Student: The target is a bacterial polymer biosynthesis protein of the WecB/TagA/CpsF family, from Hyphomicrobiales: MQEQHCEQHRDIMGIRVAALKWGDALRNVEEALNADGPQRIFNFLNANNANLAMRNQTYWQGLRRCEVLPDGVGVDIASRTLYGTAFPANLNGTDLIPAVLVHIERPLTIALIGARPEILAKALVNFQAATPWHRFHAVSDGYFDQADSEAVLDRLAELDPDITLVALGSPAQELWIDSHIRPGHGRVVFGVGALFDFVSGSVARAPKYFRDLRIEWLWRLIQEPSRLWRRYILGNPVFLFNLLRYKLAGTNRNNRIMA

The starting nanobody, numbered sequentially, is: QVQLVESGGALVQPGGSLRLSCAASGFDIDIYDMRWYRQAPGKEREWVAGIDYDGLDTSYEDSVKGRFTISRDDARNTVYLQMNSLKPEDTAVYYCAAQPDTDTGRDYSPRYWGQGTQVTVSS

Co-folded model of the target and the binder:
């Protein structure tokens, strides 16, 4: 029996994506925070960064070196196409991270890296207000010079946080995490994209109805049509093309149907 | 180390042409949106042109449309700006920049910047 571990991951275009129910995902993160084991690094896979991974081997390899959670309808379509069923839950960071912070009742130290300075400052205030038993530290905005990465990492190491949240946008955040994050820079590390924009209130979340139907992408497109139409209207066909090519060209060599 | 290096800036007469190059090292441009900005003396840096990571969409500031063409050569890890019909108001330091692409609804400012190359248009 290839055991319960094989049933907890699906291979999406060569990337191992966790197939966890919501409660099991929360427990998984909690165990990572409480255990003496190795540092745990989490990133999220959506249709957009799957397209980037299909174009660039360095980015693809970086996603293979961390734990990856499913984010959105695109990866559900990929899972349905490759495995016959959608992921058990949409573990997107915008919902998952706040849930983790509420779920963990013991005080944690959380490092924030990324976003514009005003967004980071407001997100810090709002994180602290929502979960006052945690301590949040704005370590750096997202605009530090590449040459200053070591200074940011030194501040992280000095803080020795339980959780580090990195919001630099894709591909920059996943590449930066892969290249620079080491033990001591956070017990658990997440690449979180625009989480701080949502927490700060600068970008409105879709109404619950849209999120429950997994059409939050449509809400975002309606809010910013001129900016997002290429990503959602042109990017989705590109993703589907890459998915079909992956399936036809040798899907079985990369499918871990070990369950 | 990550680096963007612009080249090709020169003094040119009005109506002339220049081709700027931006060579990237320490990262691959094939997954970044690439942009050109310029900064004239005493003015704020302004966006000039952009090209998506896949090359399928290009965009231009209104005053340069039809005169400037952005292109990319991912195999050489290089972005170009072909500038034709140059005018004195095009005089500026031109900067290359790499912008992260995010699915989350916010447009981040460029993550990596070059040091700039001077373009001067005068008789």

Tutor: Every structure and binding outcome here comes from computation, not experiment.

Student: What do the binder changes D30G and Y32D do in the first round?

Tutor: The modelled interaction gets weaker, so the start remains our reference, the best design so far. In its CDR1, Asp30 makes a backbone hydrogen bond with target Arg55 and a hydrogen bond to Asn56, while Tyr32 rests on target Pro171. The variant has no reliable pose, and neither change can be blamed alone.

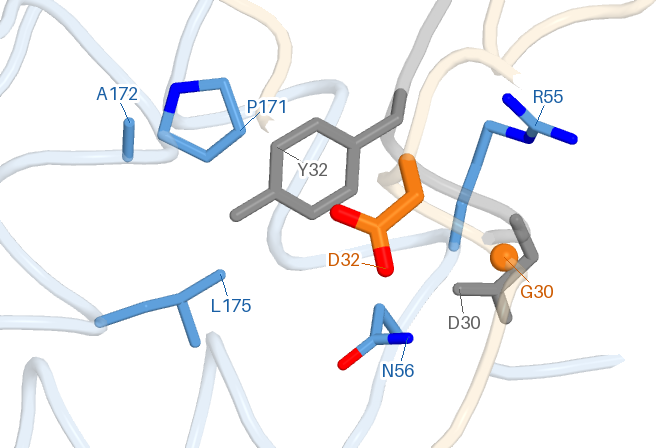
D30G and Y32D, with old side chains gray, new ones orange, and target residues including Arg55, Asn56 and Pro171 blue. Each close-up shows one of several predicted models, with close polar atoms joined by dashes; the description keeps to bonds found in a majority of the models.

Student: What about Y32A alone?

Tutor: Again the modelled interaction weakens, and the binder cannot be placed with confidence. Aromatic rings stack well on proline, and a methyl group probably cannot replace that contact with target Pro171.

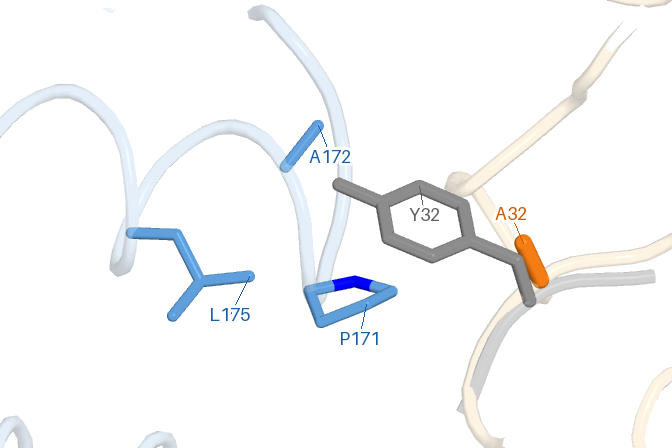
Y32A beside target Pro171, Ala172 and Leu175.

Student: And D103P with Y108H, in CDR3?

Tutor: The modelled interaction stays about the same. Asp103 has a salt bridge to target Arg231 and a backbone hydrogen bond with Tyr232, whereas proline only grazes Tyr232. Binder position 108 makes little contact either way. The contacts don't explain why the losses cost so little.

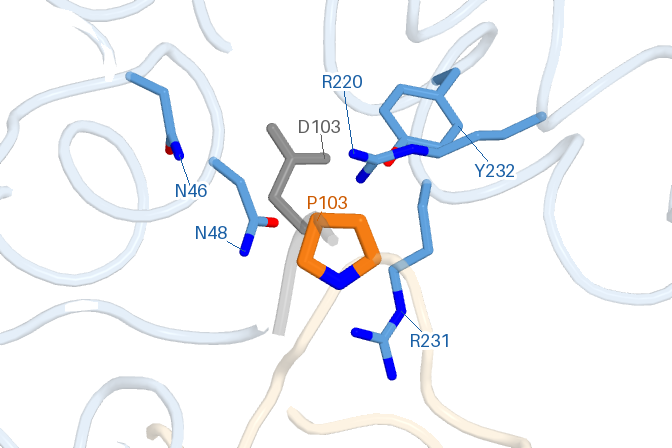
D103P near target Arg220, Arg231 and Tyr232.

Student: How do Y32E and R106E fare together?

Tutor: They leave the modelled interaction roughly level. Glu32 hardly reaches target Pro171. Position 106 trades packing on target Val203 for a salt bridge to Arg116, though it lies against the like-charged Asp197. Elsewhere, binder Tyr108 gains packing and Arg111 loses a hydrogen bond. Gains may offset losses.

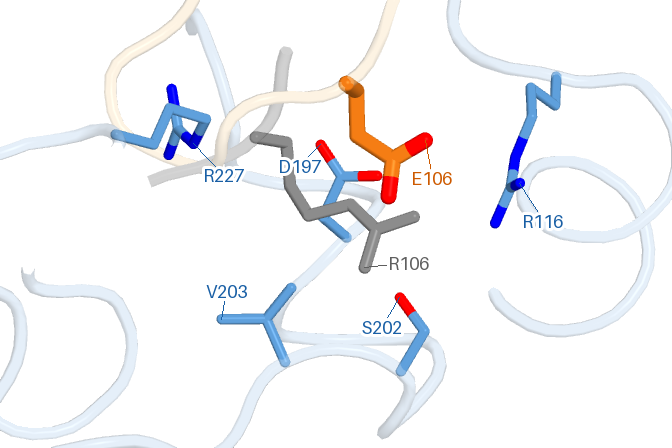
R106E among target Arg116, Asp197 and Val203.

Student: Suppose Y32A comes with R106Y?

Tutor: The modelled interaction gets weaker. The side chains that meet target Pro171 and Val203 are both replaced, and no dependable pose emerges. Y32A also does this alone, so the effect of Tyr106 is unclear.

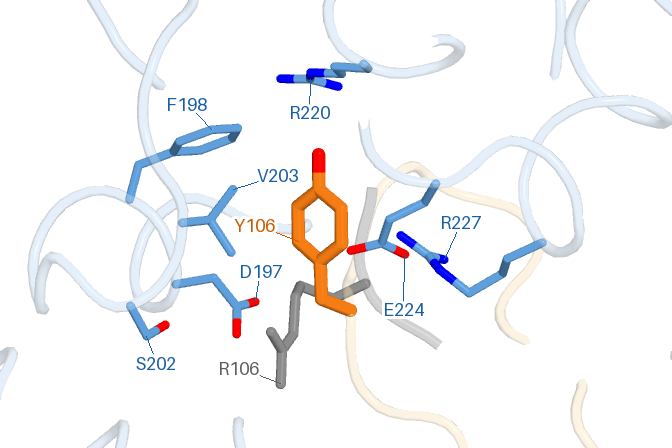
R106Y near target Asp197, Val203 and Arg227.

Student: What happens with D30Y?

Tutor: The modelled interaction becomes far weaker, with no trustworthy pose. This isolates binder Asp30, suggesting that a small, acidic hydrogen-bond acceptor suits target Arg55 and Asn56 much better than a bulky ring.

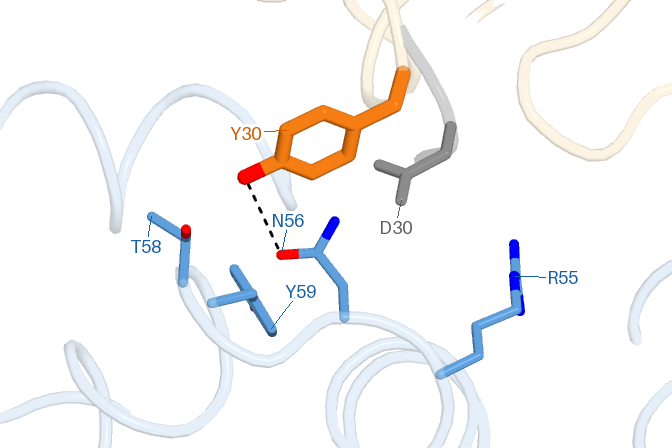
D30Y beside target Arg55, Asn56 and Tyr59.

Student: And D52S with P100Y?

Tutor: There is little change in the modelled interaction. Asp52 in CDR2 only brushes target Arg230, and serine has no lasting contact. In CDR3, Pro100 lies against target Gly169 and Ala172, while tyrosine keeps only Ala172. Binder Arg106 also leaves target Val203. The start is still the reference.

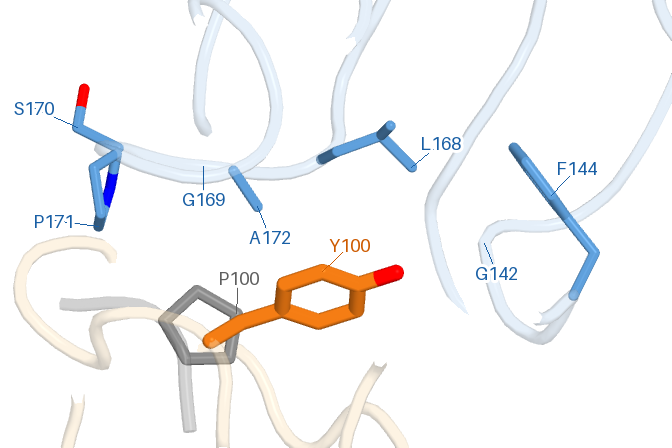
P100Y near target Gly169, Pro171 and Ala172.

Student: What comes of R106A and Y112N?

Tutor: The modelled interaction gets stronger, and both CDR3 changes enter the reference. Ala106 gives up target Val203, Asn112 gives up target Gln146, and binder Arg111 loses its bond to the backbone of target Phe144. However, binder Asp33 gains a salt bridge to target Arg230, Asp52 settles against that arginine, and Asp57 meets target Trp229. Smaller side chains may let the binder reseat, though neither change earns the credit alone.

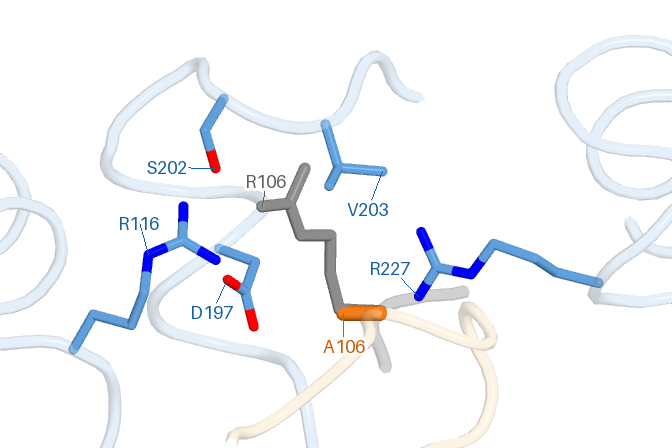
R106A near target Asp197, Val203 and Arg227.

Student: How does D52Q compare with that reference?

Tutor: The modelled interaction holds about steady. Glutamine still lies against target Arg230 but cannot form aspartate's salt bridge. Binder Asp33 loses its bridge too, while Asp57 gains one, so these acids may stand in for each other.

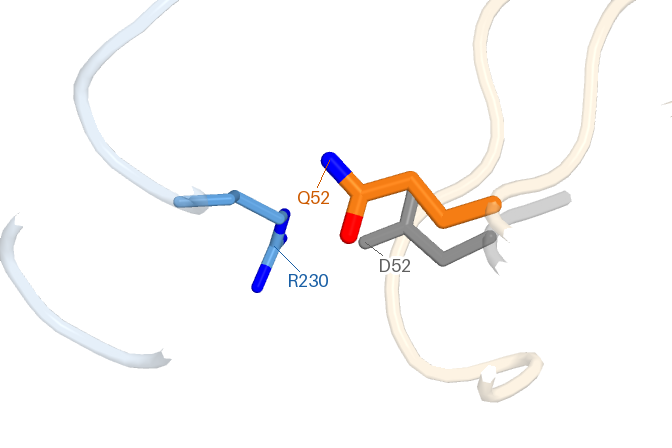
D52Q beside target Arg230.

Student: And R111K?

Tutor: The modelled strength is essentially unchanged, and the reference stands. Arg111 in CDR3 now leans on target Tyr143, whereas lysine only skims Phe144, Asp145 and Gln146. That packing seems dispensable, at least with the positive charge retained.

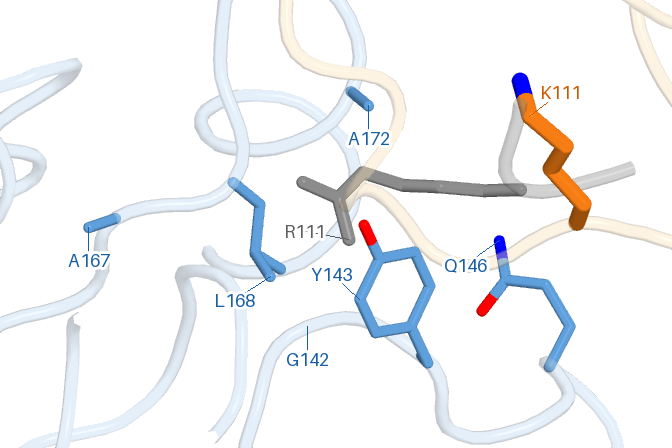
R111K near target Gly142, Tyr143 and Gln146.

Student: What does D103G do?

Tutor: It strengthens the modelled interaction and is carried forward. Going into this round, Asp103 has a salt bridge and a backbone hydrogen bond with target Arg220. Glycine keeps only the backbone bond, and some contacts with target Trp229 and Arg230 disappear, so contacts don't explain the gain. Since proline is tolerated earlier alongside Y108H, the acid is probably unnecessary, and glycine may ease the loop's turn.

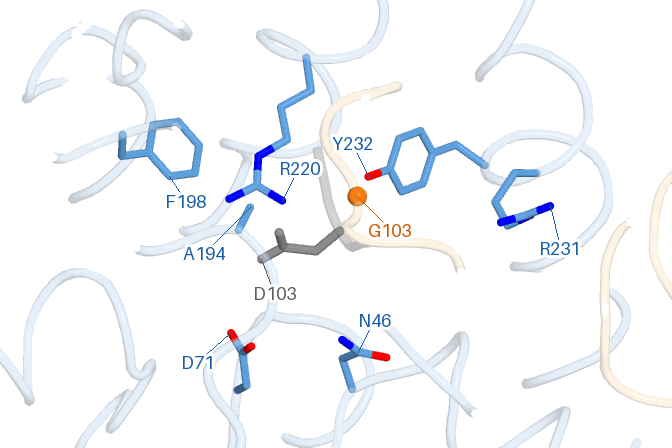
D103G among target Arg220, Arg231 and Tyr232.

Student: What about D30Q with I31Y?

Tutor: A much weaker modelled interaction results, without a reliable pose. In the reference, Asp30 bonds with target Arg55 and Asn56, and Ile31 nestles among target Leu52, Asn56, Tyr59 and Pro171. Larger residues may crowd this patch, but replacing Asp30 could be enough by itself.

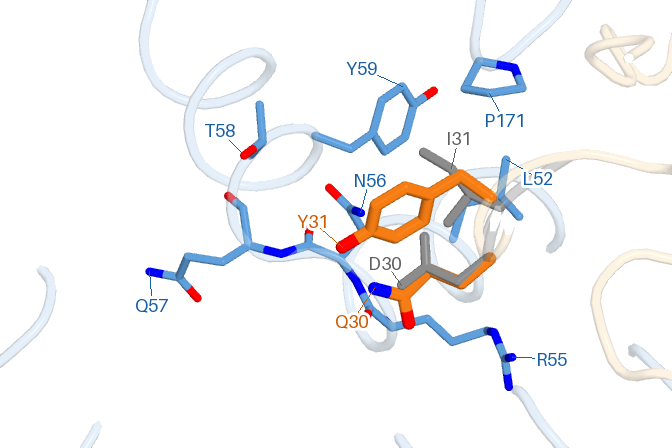
I31Y and D30Q, laid onto the earlier design's pose, near target Leu52, Arg55, Asn56 and Tyr59.

Student: How does Y32A behave on the current reference?

Tutor: The modelled interaction weakens here too. Ala32 loses hold of target Pro171, and binder Pro100 slips off target Ala172. New salt bridges from binder Asp52 and Asp54 to target Arg230 apparently cannot compensate.

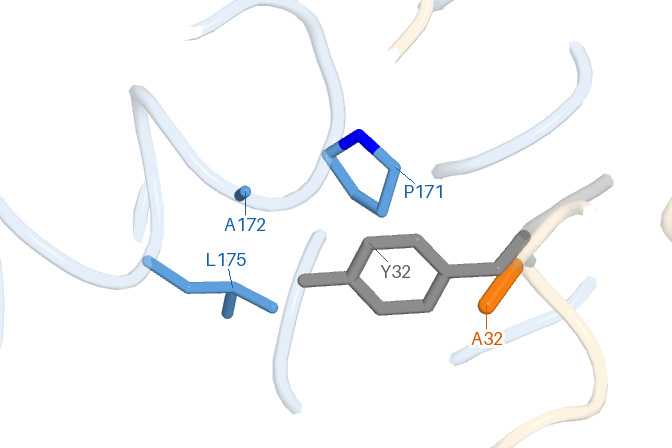
Y32A with target Pro171, Ala172 and Leu175.

Student: And Y108A?

Tutor: The modelled interaction grows stronger, so Ala108 joins the reference. Tyr108 sits against target Ala115 and Leu168 and hydrogen-bonds to Asp197, while alanine only brushes Leu168 and Gly169. Yet binder Val2, Ala106 and Ser109 gain packing on target Gln146, Asp197 and Gly142, respectively. Removing the ring plausibly lets its neighbours settle closer.

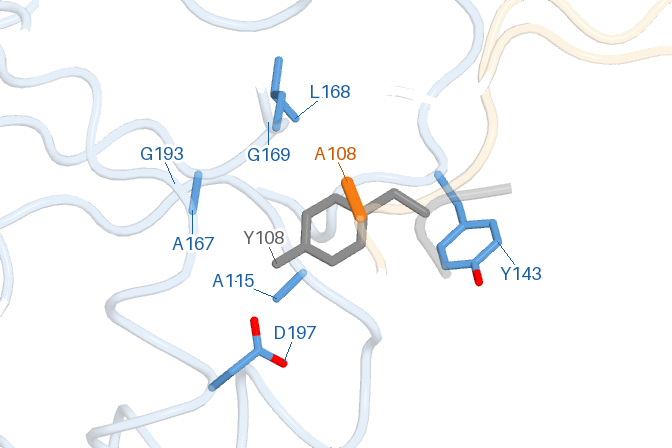
Y108A among target Ala115, Leu168, Gly169 and Asp197.

Student: What of Y53F and L56F, in CDR2?

Tutor: Together they weaken the modelled interaction. Phe53 keeps tyrosine's packing on target Leu52 and Arg55 and the backbone bond with Arg55, while binder position 56 has no stable contact before or after. The contacts offer no explanation.

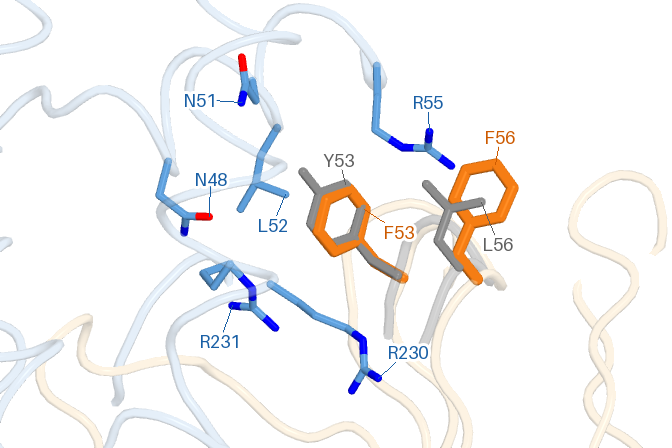
Y53F and L56F with target Leu52, Arg55 and Arg230.

Student: And Y32V?

Tutor: The modelled interaction gets far weaker. Tyr32 now covers target Pro171 and Ala172, but valine reaches only Pro171, and binder Ser109 loses target Gly142. A hydrophobic group alone seems insufficient, so the ring's breadth probably matters.

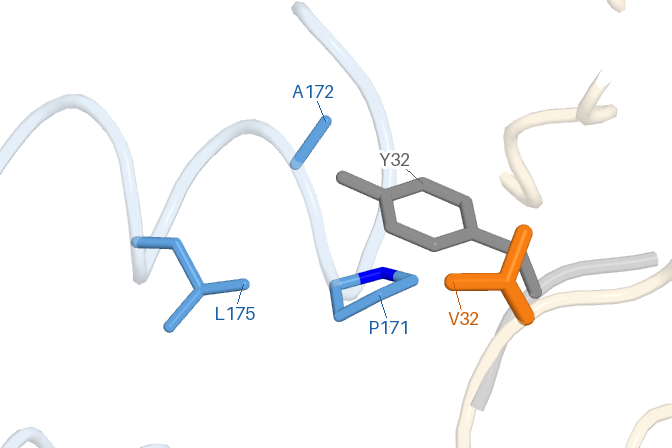
Y32V beside target Pro171, Ala172 and Leu175.

Student: Which design ranks highest overall?

Tutor: The one carrying D103G, R106A, Y108A and Y112N. It has a confidently predicted interface and a modelled interaction far stronger than the start's: QVQLVESGGALVQPGGSLRLSCAASGFDIDIYDMRWYRQAPGKEREWVAGIDYDGLDTSYEDSVKGRFTISRDDARNTVYLQMNSLKPEDTAVYYCAAQPDTGTGADASPRNWGQGTQVTVSS

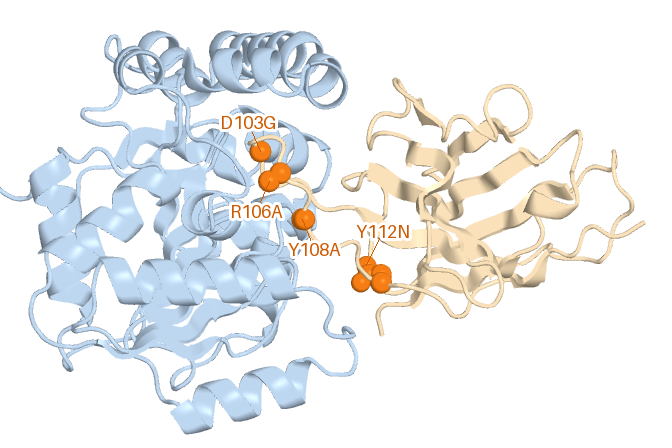
The whole final complex, with the target pale blue, the binder pale orange and side chains that differ from the start as orange spheres.

Student: So what does this target want from a binder?

Tutor: The predictions favor a CDR1 with a small acid at 30 for target Arg55 and Asn56, a branched hydrophobe at 31 against Leu52 and Tyr59, and tyrosine at 32 over Pro171 and Ala172. Ile31's role is inferred mainly from contacts, since it is never changed alone.

They also favor acids facing the target's arginines. In the final model, binder Asp33 and Asp101 pair with target Arg231, Asp52 and Asp57 with Arg230, and framework Asp74 with Arg55, where binder Tyr53 also rests.

In CDR3, Pro100 lies on target Gly169 and Ala172, Asp101 pairs backbones with target Ser170, and residues 109 to 111 follow target Gly142 to Phe144. Around these, the predictions favor small residues: glycine at 103, alanine at 108 and, as a pair, Ala106 and Asn112. They disfavor bulk at 30, alanine or valine at 32, and phenylalanines at 53 and 56 together.